# A minibinder against an SH3b domain-containing protein from Leeia

## The starting design

The starting design was an 83-residue minibinder with three helices and a pair of strands, modelled against an SH3b domain-containing protein from Leeia.

Target sequence: MPDRRLLALGLLLWASVASATEYRSASSRAAVLYDAPNASARKLYVVNQGYPAEVLITQGDWVKLRDRSGSLAWGQKSEWSSKRTVLVNVAQLDMRSKPEAAGSVVARVSRDVVLELLPIGKEAQPGWLQVRHRDGVTGWVRLADVWGA

Starting binder sequence: SLEEEEKKLIKKIQKVLKKLPSEFVEAFAKKLPGNSGLMASGLYEKKKKGKEEVKEYSEEDLENYIDVLKKLLEILEEELKKQ

A model of the two together, with the target as the first chain:
């Protein structure tokens, strides 16, 4: 049996080096992503405004990003803001009036739609997020049904 | 109209994809977040009699999507020149 103190110390050290995931979202209407952190690099793909990504590296005016598929690319830092968004990751997402399964459905949203992630408030519940669709509708969604939080 | 412009862009993109090597097209498609990364909205709304329909895109949504399609076409056309 391994020493419980050594196992606990190892787990503690591993947890202490883990960083919180940083998400940003595309602030331009069509943000181009590159294979290297310079403007003459090969262009890999383009994402729409509000598209969320994980920030892995910040280097000068560039950020290295990971998308929902796990693909890596570089974006211009000025095109990736701290505004939090999520992607709908199920075929049809129910937005509810309350952060609970009994909350009435106020809207339904299709896969891959971008939703603004609202700040955590006093009514927060584990496993639920408050989001806003750009048409102005707000509601509660399950954390497990979105990507980018 | 914006819908006509969208259709023209999609047709041009399809034509360029047909001219590119199949390996490139397959790798490129894996890097795109499907159609979803290019789509801005898919909100359902209730109509009279309780029927739900997908809300039509606003002009602003369609303009944003067209801007994405234009940039995508530029990327693909640049790649075609390198072939």
């Amino acid at each position: 049996m391994p020493d419980r103190r050594l196992l606990a110390l190892g787990l503690l050290l591993w947890a202490s080096v883990a960083s919180a995931t940083e998400y940003r979202s595309a602030s331009s209407r069509a943000a181009v992503l590159y294979d290297a952190p310079n403007a003459s690099a090969r262009k890999l793909y383009v994402v729409n405004q509000g598209y969320p990504a994980e920030v892995l590296i910040t280097q000068g005016d560039w950020v290295k990003l990971r998308d929902r598929s796990g693909s890596l690319a570089w974006g211009q830092k000025s095109e990736w803001s701290s505004k939090r968004t999520v992607l709908v990751n199920v075929a049809q997402l129910d937005m509810r009036s309350k952060p609970e399964a009994a909350g009435s459905v106020v809207a339904r949203v299709s896969r891959d739609v971008v939703l603004e992630l609202l700040p955590i408030g006093k009514e927060a519940q584990p496993g639920w997020l408050q989001v806003r669709h750009r048409d102005g509708v707000t509601g509660w969604v399950r954390l497990a049904d979105v990507w980018g939080a | 109209s914006l819908e006509e412009e969208e259709k023209k862009l999609i047709k041009k993109i399809q034509k360029v994809l047909k001219k590119l090597p199949s390996e490139f097209v397959e790798a490129f498609a894996k890097k795109l977040p499907g159609n979803s990364g290019l789509m801005a909205s898919g909100l359902y709304e209730k109509k009279k009699k309780g029927k739900e329909e997908v809300k039509e895109y606003s002009e602003e949504d369609l303009e944003n999507y067209i801007d994405v399609l234009k940039k995508l076409l530029e990327i693909l056309e640049e790649e075609l020149k390198k072939q």

The binder's helix 3 lay across target Ala30, Val32, Tyr45 and Val46, with acidic side chains reaching target Arg29, Arg42, Lys43 and Arg134. Nearby, binder Lys31 of helix 2 rested on target Tyr45. In a second patch, binder Gly42 and Tyr44 formed backbone hydrogen bonds with the target strand running from Arg108 to Ser110.

All structures and binding effects described here were computed, and none was measured. Each candidate was made from the working design, the best one so far, and compared with it.

## Helices 2 and 3

The first candidate, D61K/N64I, lowered computed binding. Binder Asp61 had formed a salt bridge with target Arg134, and Asn64 a hydrogen bond with target Arg29. Both new side chains merely packed against Arg134, and the binder shifted, losing its Gly42 hydrogen bonds to target Ser110. Neither lysine nor isoleucine is a good partner for arginine's charged group, so either could have contributed.

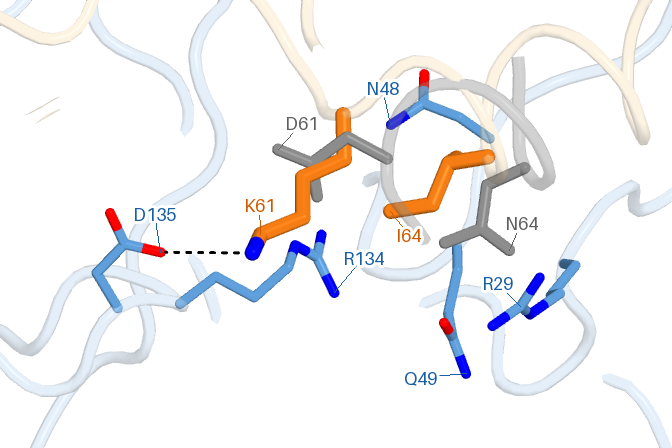
D61K/N64I near target Arg29, Arg134 and Asp135, with old side chains in gray, new ones in orange and target residues in blue. Throughout, dashed lines are the polar contacts of just the one model drawn; some don't hold up in repeat predictions, and the text doesn't count them.

With F28V, computed binding went down. Binder Phe28 in helix 2 had only grazed target Leu44, and valine made no lasting contact. The binder shifted and lost the hold of Gly42 on target Ser110 and of Leu43 on target His133. The large ring may have supported the binder's own packing.

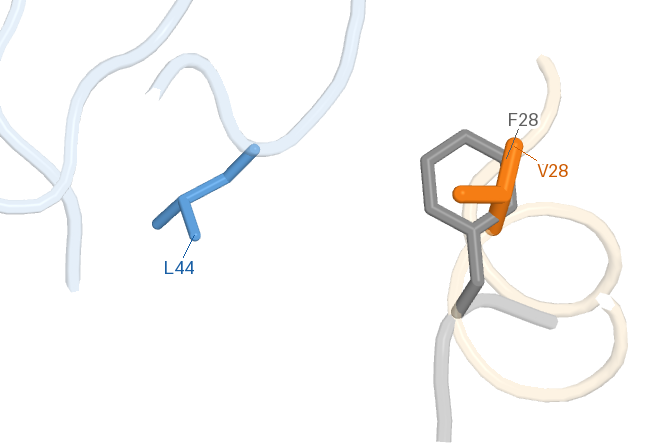
F28V beside target Leu44.

M39S/E78Q sent computed binding sharply down. Binder Met39, in the loop after helix 2, had no stable target contact, whereas Glu78 had paired with target Lys43. Glutamine removed that negative charge, but the complex could not be placed reliably, leaving the cause unresolved.

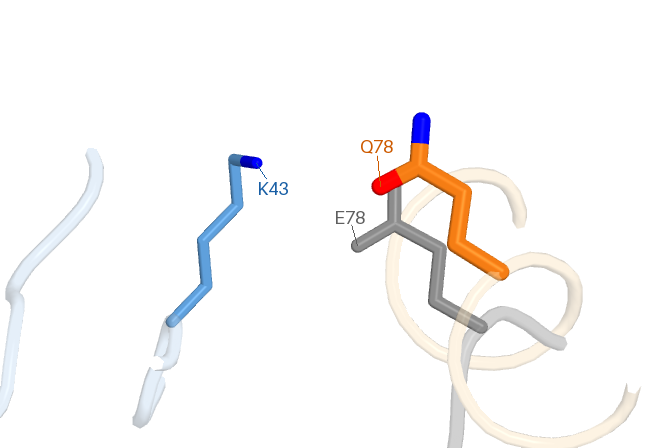
E78Q beside target Lys43.

K71A raised computed binding and became the working design. Binder Lys71 in helix 3 had lain against target Ala30, Val32 and Val46, while alanine touched only Val46. Binder Leu38 gained packing on target Asn48, and Glu74 a salt bridge with target Lys43. Removing a long, charged side chain from this nonpolar patch probably let the surfaces settle together.

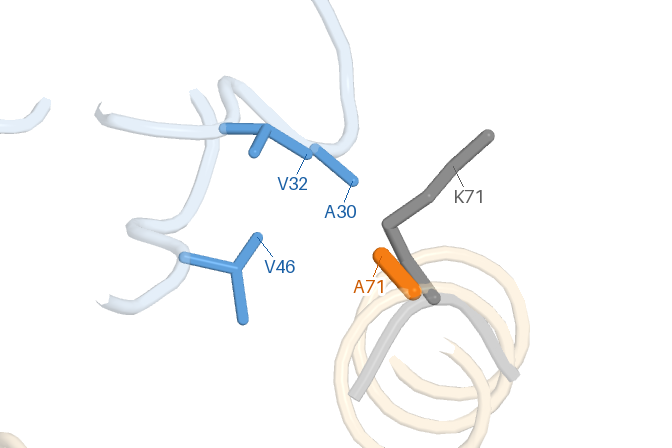
K71A against target Ala30, Val32 and Val46.

## The loop and strands

Computed binding fell steeply with G42A/I75M. Alanine lost the backbone hydrogen bond from binder Gly42 to target Ser110, and the neighboring bond from Tyr44 to target Arg108 also disappeared. In helix 3, Met75 kept isoleucine's contacts with target Lys43 and Tyr45 but missed Val46. Glycine may allow a backbone shape that alanine resists, although the two substitutions were not separated.

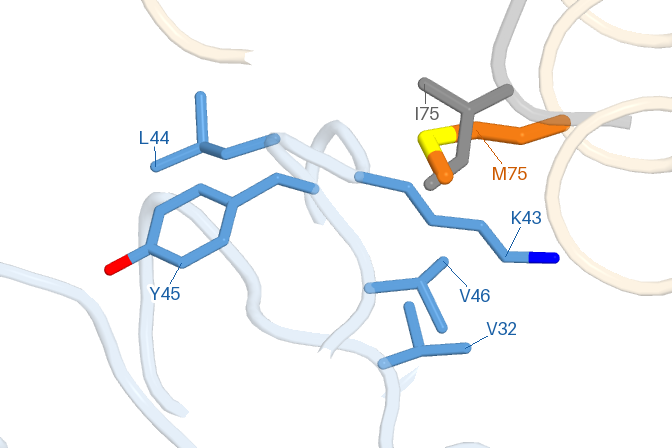
I75M near target Lys43, Tyr45 and Val46.

For G34K/E52K, computed binding went down. The backbone of binder Gly34 had hydrogen-bonded to target Asp112, which lysine scarcely reached. On strand 2, Lys52 gave up glutamate's salt bridge with target Arg108. Either loss, or the added positive charge near a basic surface, could have mattered.

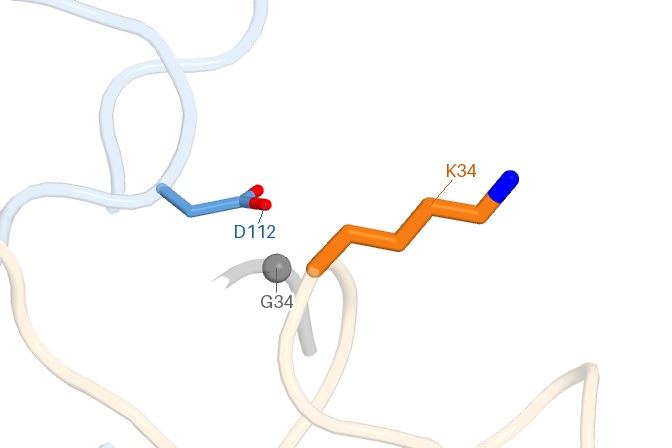
G34K beside target Asp112.

L43M left computed binding essentially unchanged. Binder Leu43 had packed against target His133, and methionine extended to Ala107 and Val137 as well. The site apparently accepted either nonpolar side chain, and leucine stayed.

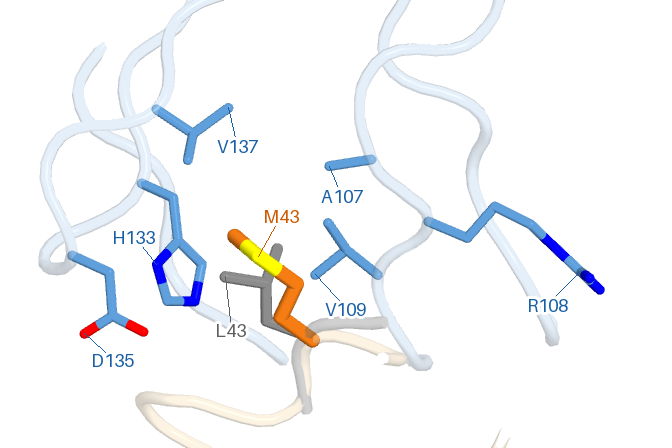
L43M among target Ala107, His133 and Val137.

Computed binding also held level with P33K, which was not kept. Binder Pro33 had brushed target Asn48 and Asp112, and lysine found no regular partner. Binder Asn35 gained a hydrogen bond to target Asp67 while Gly34 lost its bond to target Asp112, perhaps an even trade.

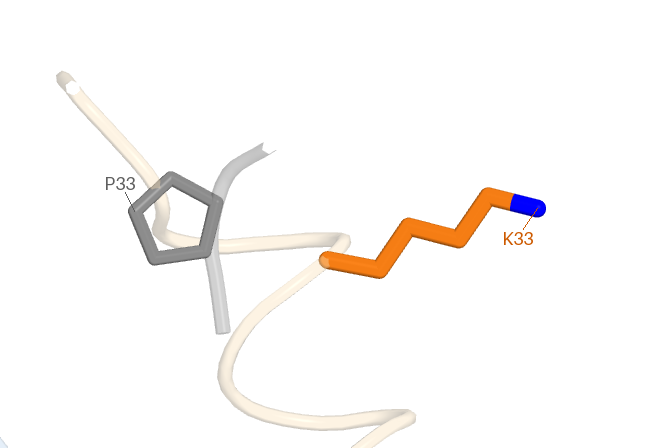
P33K, with the old binder overlaid on the new pose and no target residue near enough to draw.

Y44F/K55G produced a large drop in computed binding. Binder Tyr44 had packed on target Arg108 and bonded to its backbone, while Lys55 had formed a salt bridge with target Asp135. Neither replacement held the target, and the binder moved, also losing the bond from Gly42 to target Ser110. Phenylalanine can make the same backbone bonds as tyrosine, so the missing hydroxyl, the lost charge or glycine's flexibility may have unsettled the region indirectly.

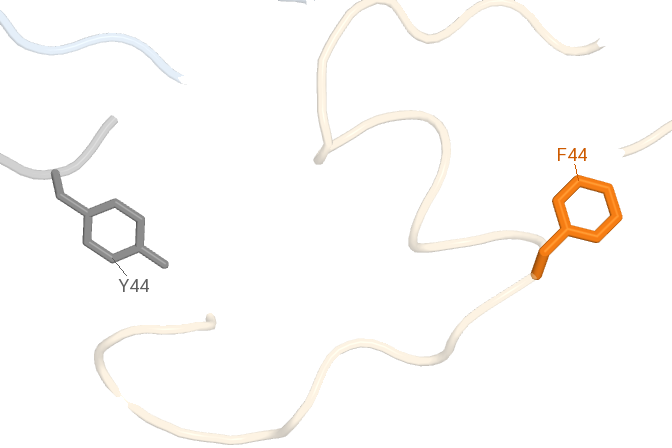
Y44F, with the old binder overlaid on the new pose and no target residue within drawing range.

## The loop and the flanking helices

Computed binding went up with N35H/L72V, which joined K71A in the working design. Binder position 35 made no persistent target contact before or after. In helix 3, Val72 touched target Val46 more lightly than leucine had, and binder Glu45 came near the like-charged target Asp135. These contacts did not explain the gain.

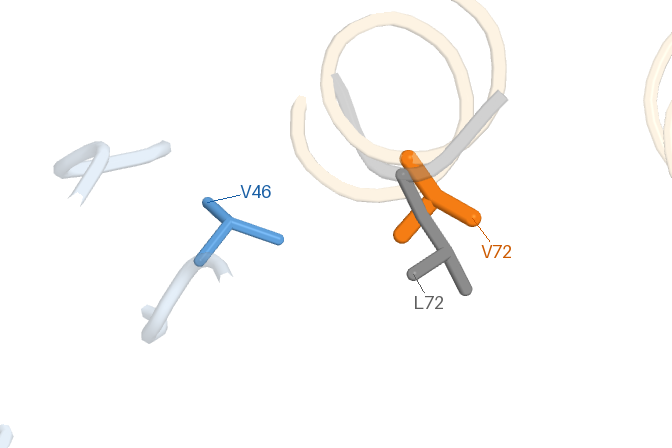
L72V beside target Val46.

The pair K31V/K82R brought computed binding down. Valine preserved the packing of binder Lys31 on target Tyr45 but could not make its hydrogen bond to target Ser71, a plausible cost. At the end of helix 3, Arg82 added packing against target Arg42 while remaining, like lysine, close to a charge of the same sign.

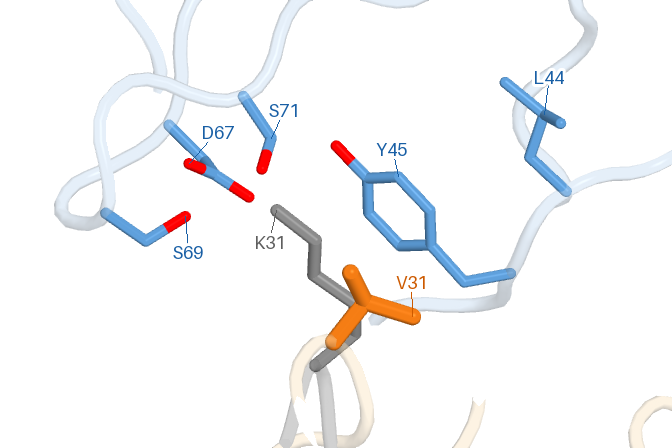
K31V near target Tyr45, Asp67, Ser69 and Ser71.

With M39F/K82R, computed binding went up, and both substitutions were carried forward. Binder Phe39, like methionine, only skimmed target Arg134, and Arg82 again packed on target Arg42. The loop gained backbone hydrogen bonds from Gly37 to target Asn48 and from Ser41 to target His133. Better seating of the loop may have helped, but neither substitution was tested alone.

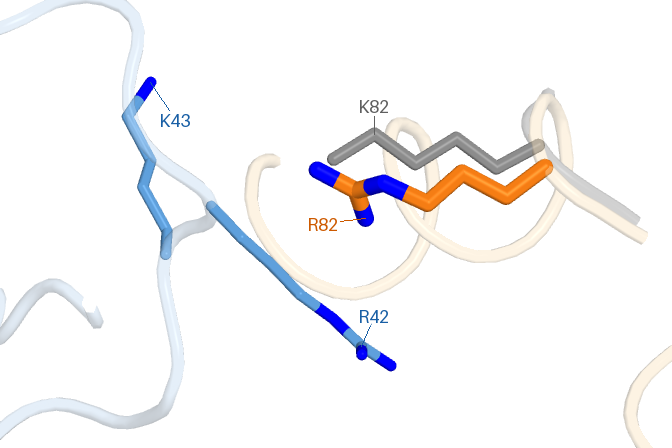
K82R near target Arg42 and Lys43.

G34E reduced computed binding. Binder Gly34 had bonded through its backbone to target Asp112, whereas glutamate bonded to target Tyr51 and packed on Ser69. Binder Leu38 took over contact with Asp112. Both lysine and glutamate had now displaced the same bond, suggesting that this position needed glycine's small size or flexibility more than any charge.

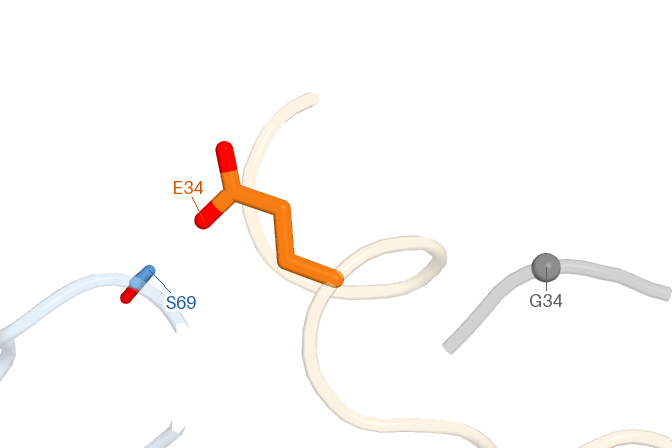
G34E near target Ser69, with the old binder overlaid on the new pose.

## Charged positions around the interface

E52D made no appreciable difference to computed binding and was set aside. The shorter aspartate lost the salt bridge from binder Glu52 to target Arg108, while binder Glu60 gained one with target Arg134. The original pair therefore seemed dispensable, at least when another formed.

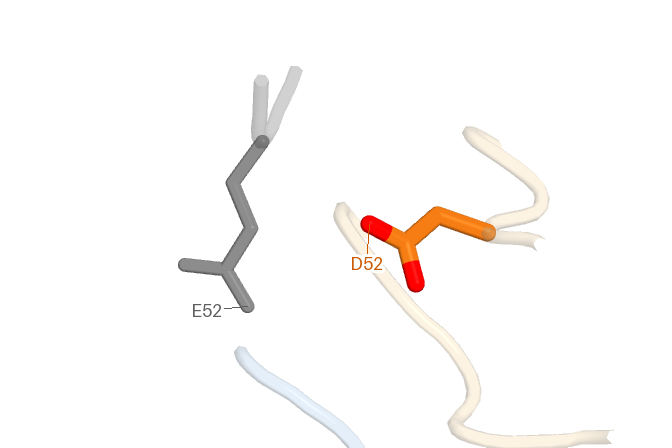
E52D, with the old binder overlaid on the new pose and no target residue close enough to show.

When K31V was made alone, computed binding went far down. In this working design, binder Lys31 packed on target Tyr45, formed a salt bridge with Asp67 and hydrogen-bonded to Ser69 and Ser71. Valine retained only the packing. This isolated the substitution and pointed to lysine's charged tip, which could reach a polar site that a short hydrocarbon could not satisfy.

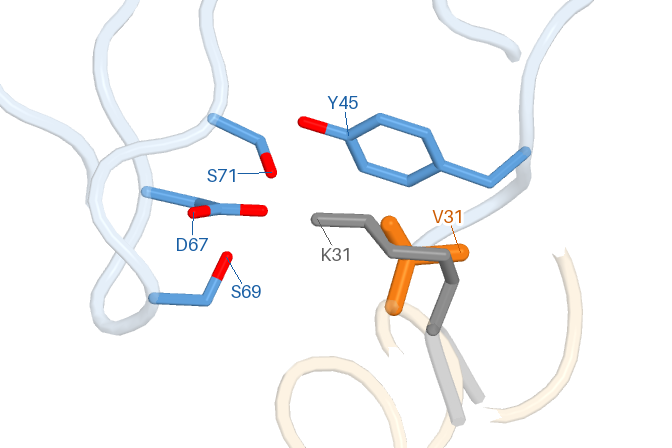
K31V facing target Tyr45, Asp67, Ser69 and Ser71.

K8E/K31V likewise caused a steep fall in computed binding. Binder position 8, in helix 1, stayed clear of the target with either charge. Val31 again lacked lysine's polar bonds, and Gly37 lost its bond to target Asn48. K31V was probably sufficient to explain the decline.

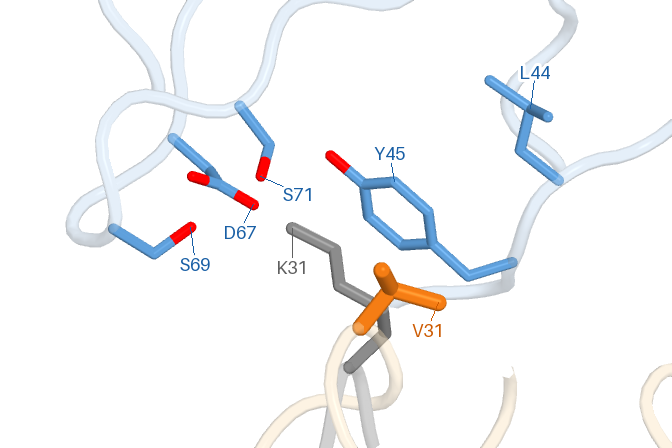
K31V among target Leu44, Tyr45, Asp67, Ser69 and Ser71.

Computed binding stayed about the same with A29D, so alanine was retained. Neither side chain at this helix 2 position engaged the target. The bond from binder Gly37 to target Asn48 disappeared, suggesting that it contributed little by itself.

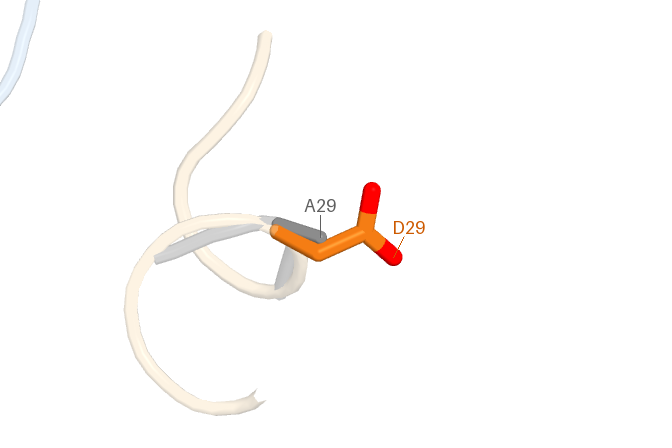
A29D, with no target residue near enough to draw.

K31V/E63K drove computed binding down by a wide margin. Val31 once more kept only its contact with target Tyr45, and binder Lys63 abandoned glutamate's salt bridge with target Arg29. The charge reversal may have added a penalty, but K31V alone had already produced a large loss.

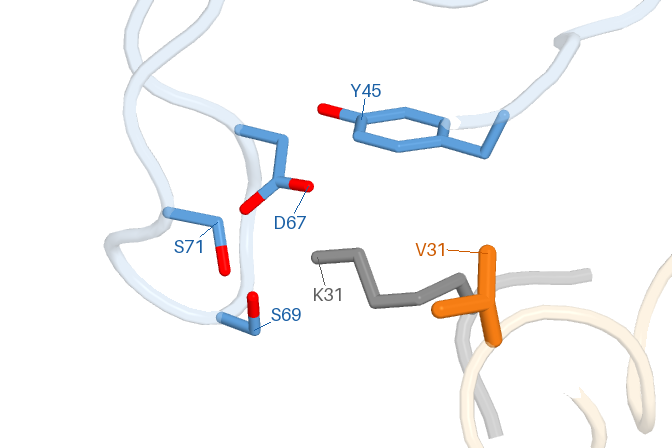
K31V beside target Tyr45, Asp67, Ser69 and Ser71.

## The interface as a whole

The best design carried N35H/M39F/K71A/L72V/K82R. Its computed binding was far above that of the starting design, and its interface was predicted with confidence.

Final binder sequence: SLEEEEKKLIKKIQKVLKKLPSEFVEAFAKKLPGHSGLFASGLYEKKKKGKEEVKEYSEEDLENYIDVLKAVLEILEEELKRQ

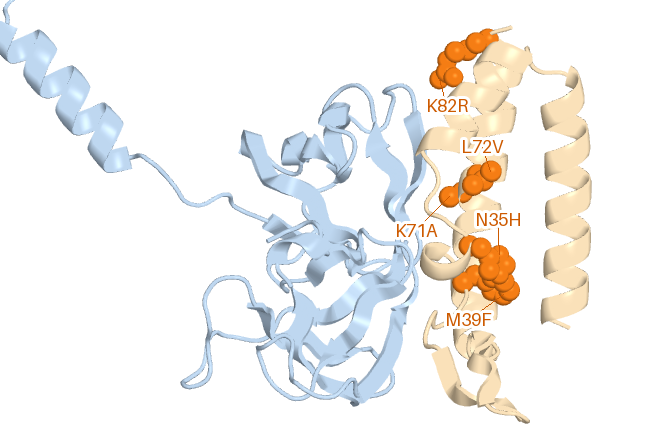
The final complex, with the target in pale blue, the binder in pale orange and side chains that differ from the start as orange spheres.

The predictions favored a lysine at binder position 31, long enough to pack on target Tyr45 and reach Asp67, Ser69 and Ser71. Over the nonpolar patch around target Val46, they favored a small alanine at 71, alongside Ile75. Along the target's Arg108 to Ser110 strand, the preferred designs kept the backbone bonds of binder Gly42 and Tyr44, with leucine or methionine at 43 against target His133. Glycine was preferred at 34, facing target Asp112.

Around these sites, the favored design matched charges: binder Glu63 and Asp67 with target Arg29, Asp61 with Arg134, Glu74 and Glu78 with Lys43, Glu79 with Arg42, and Lys55 with Asp135. These pairs were not tested singly, and His35, Phe39, Val72 and Arg82 were supported only in combination. The predictions argued against losing the charged tip at binder position 31, shrinking Phe28 to valine, placing a long charged side chain at 34 or 71, or disturbing the backbone pairing around Gly42 and Tyr44.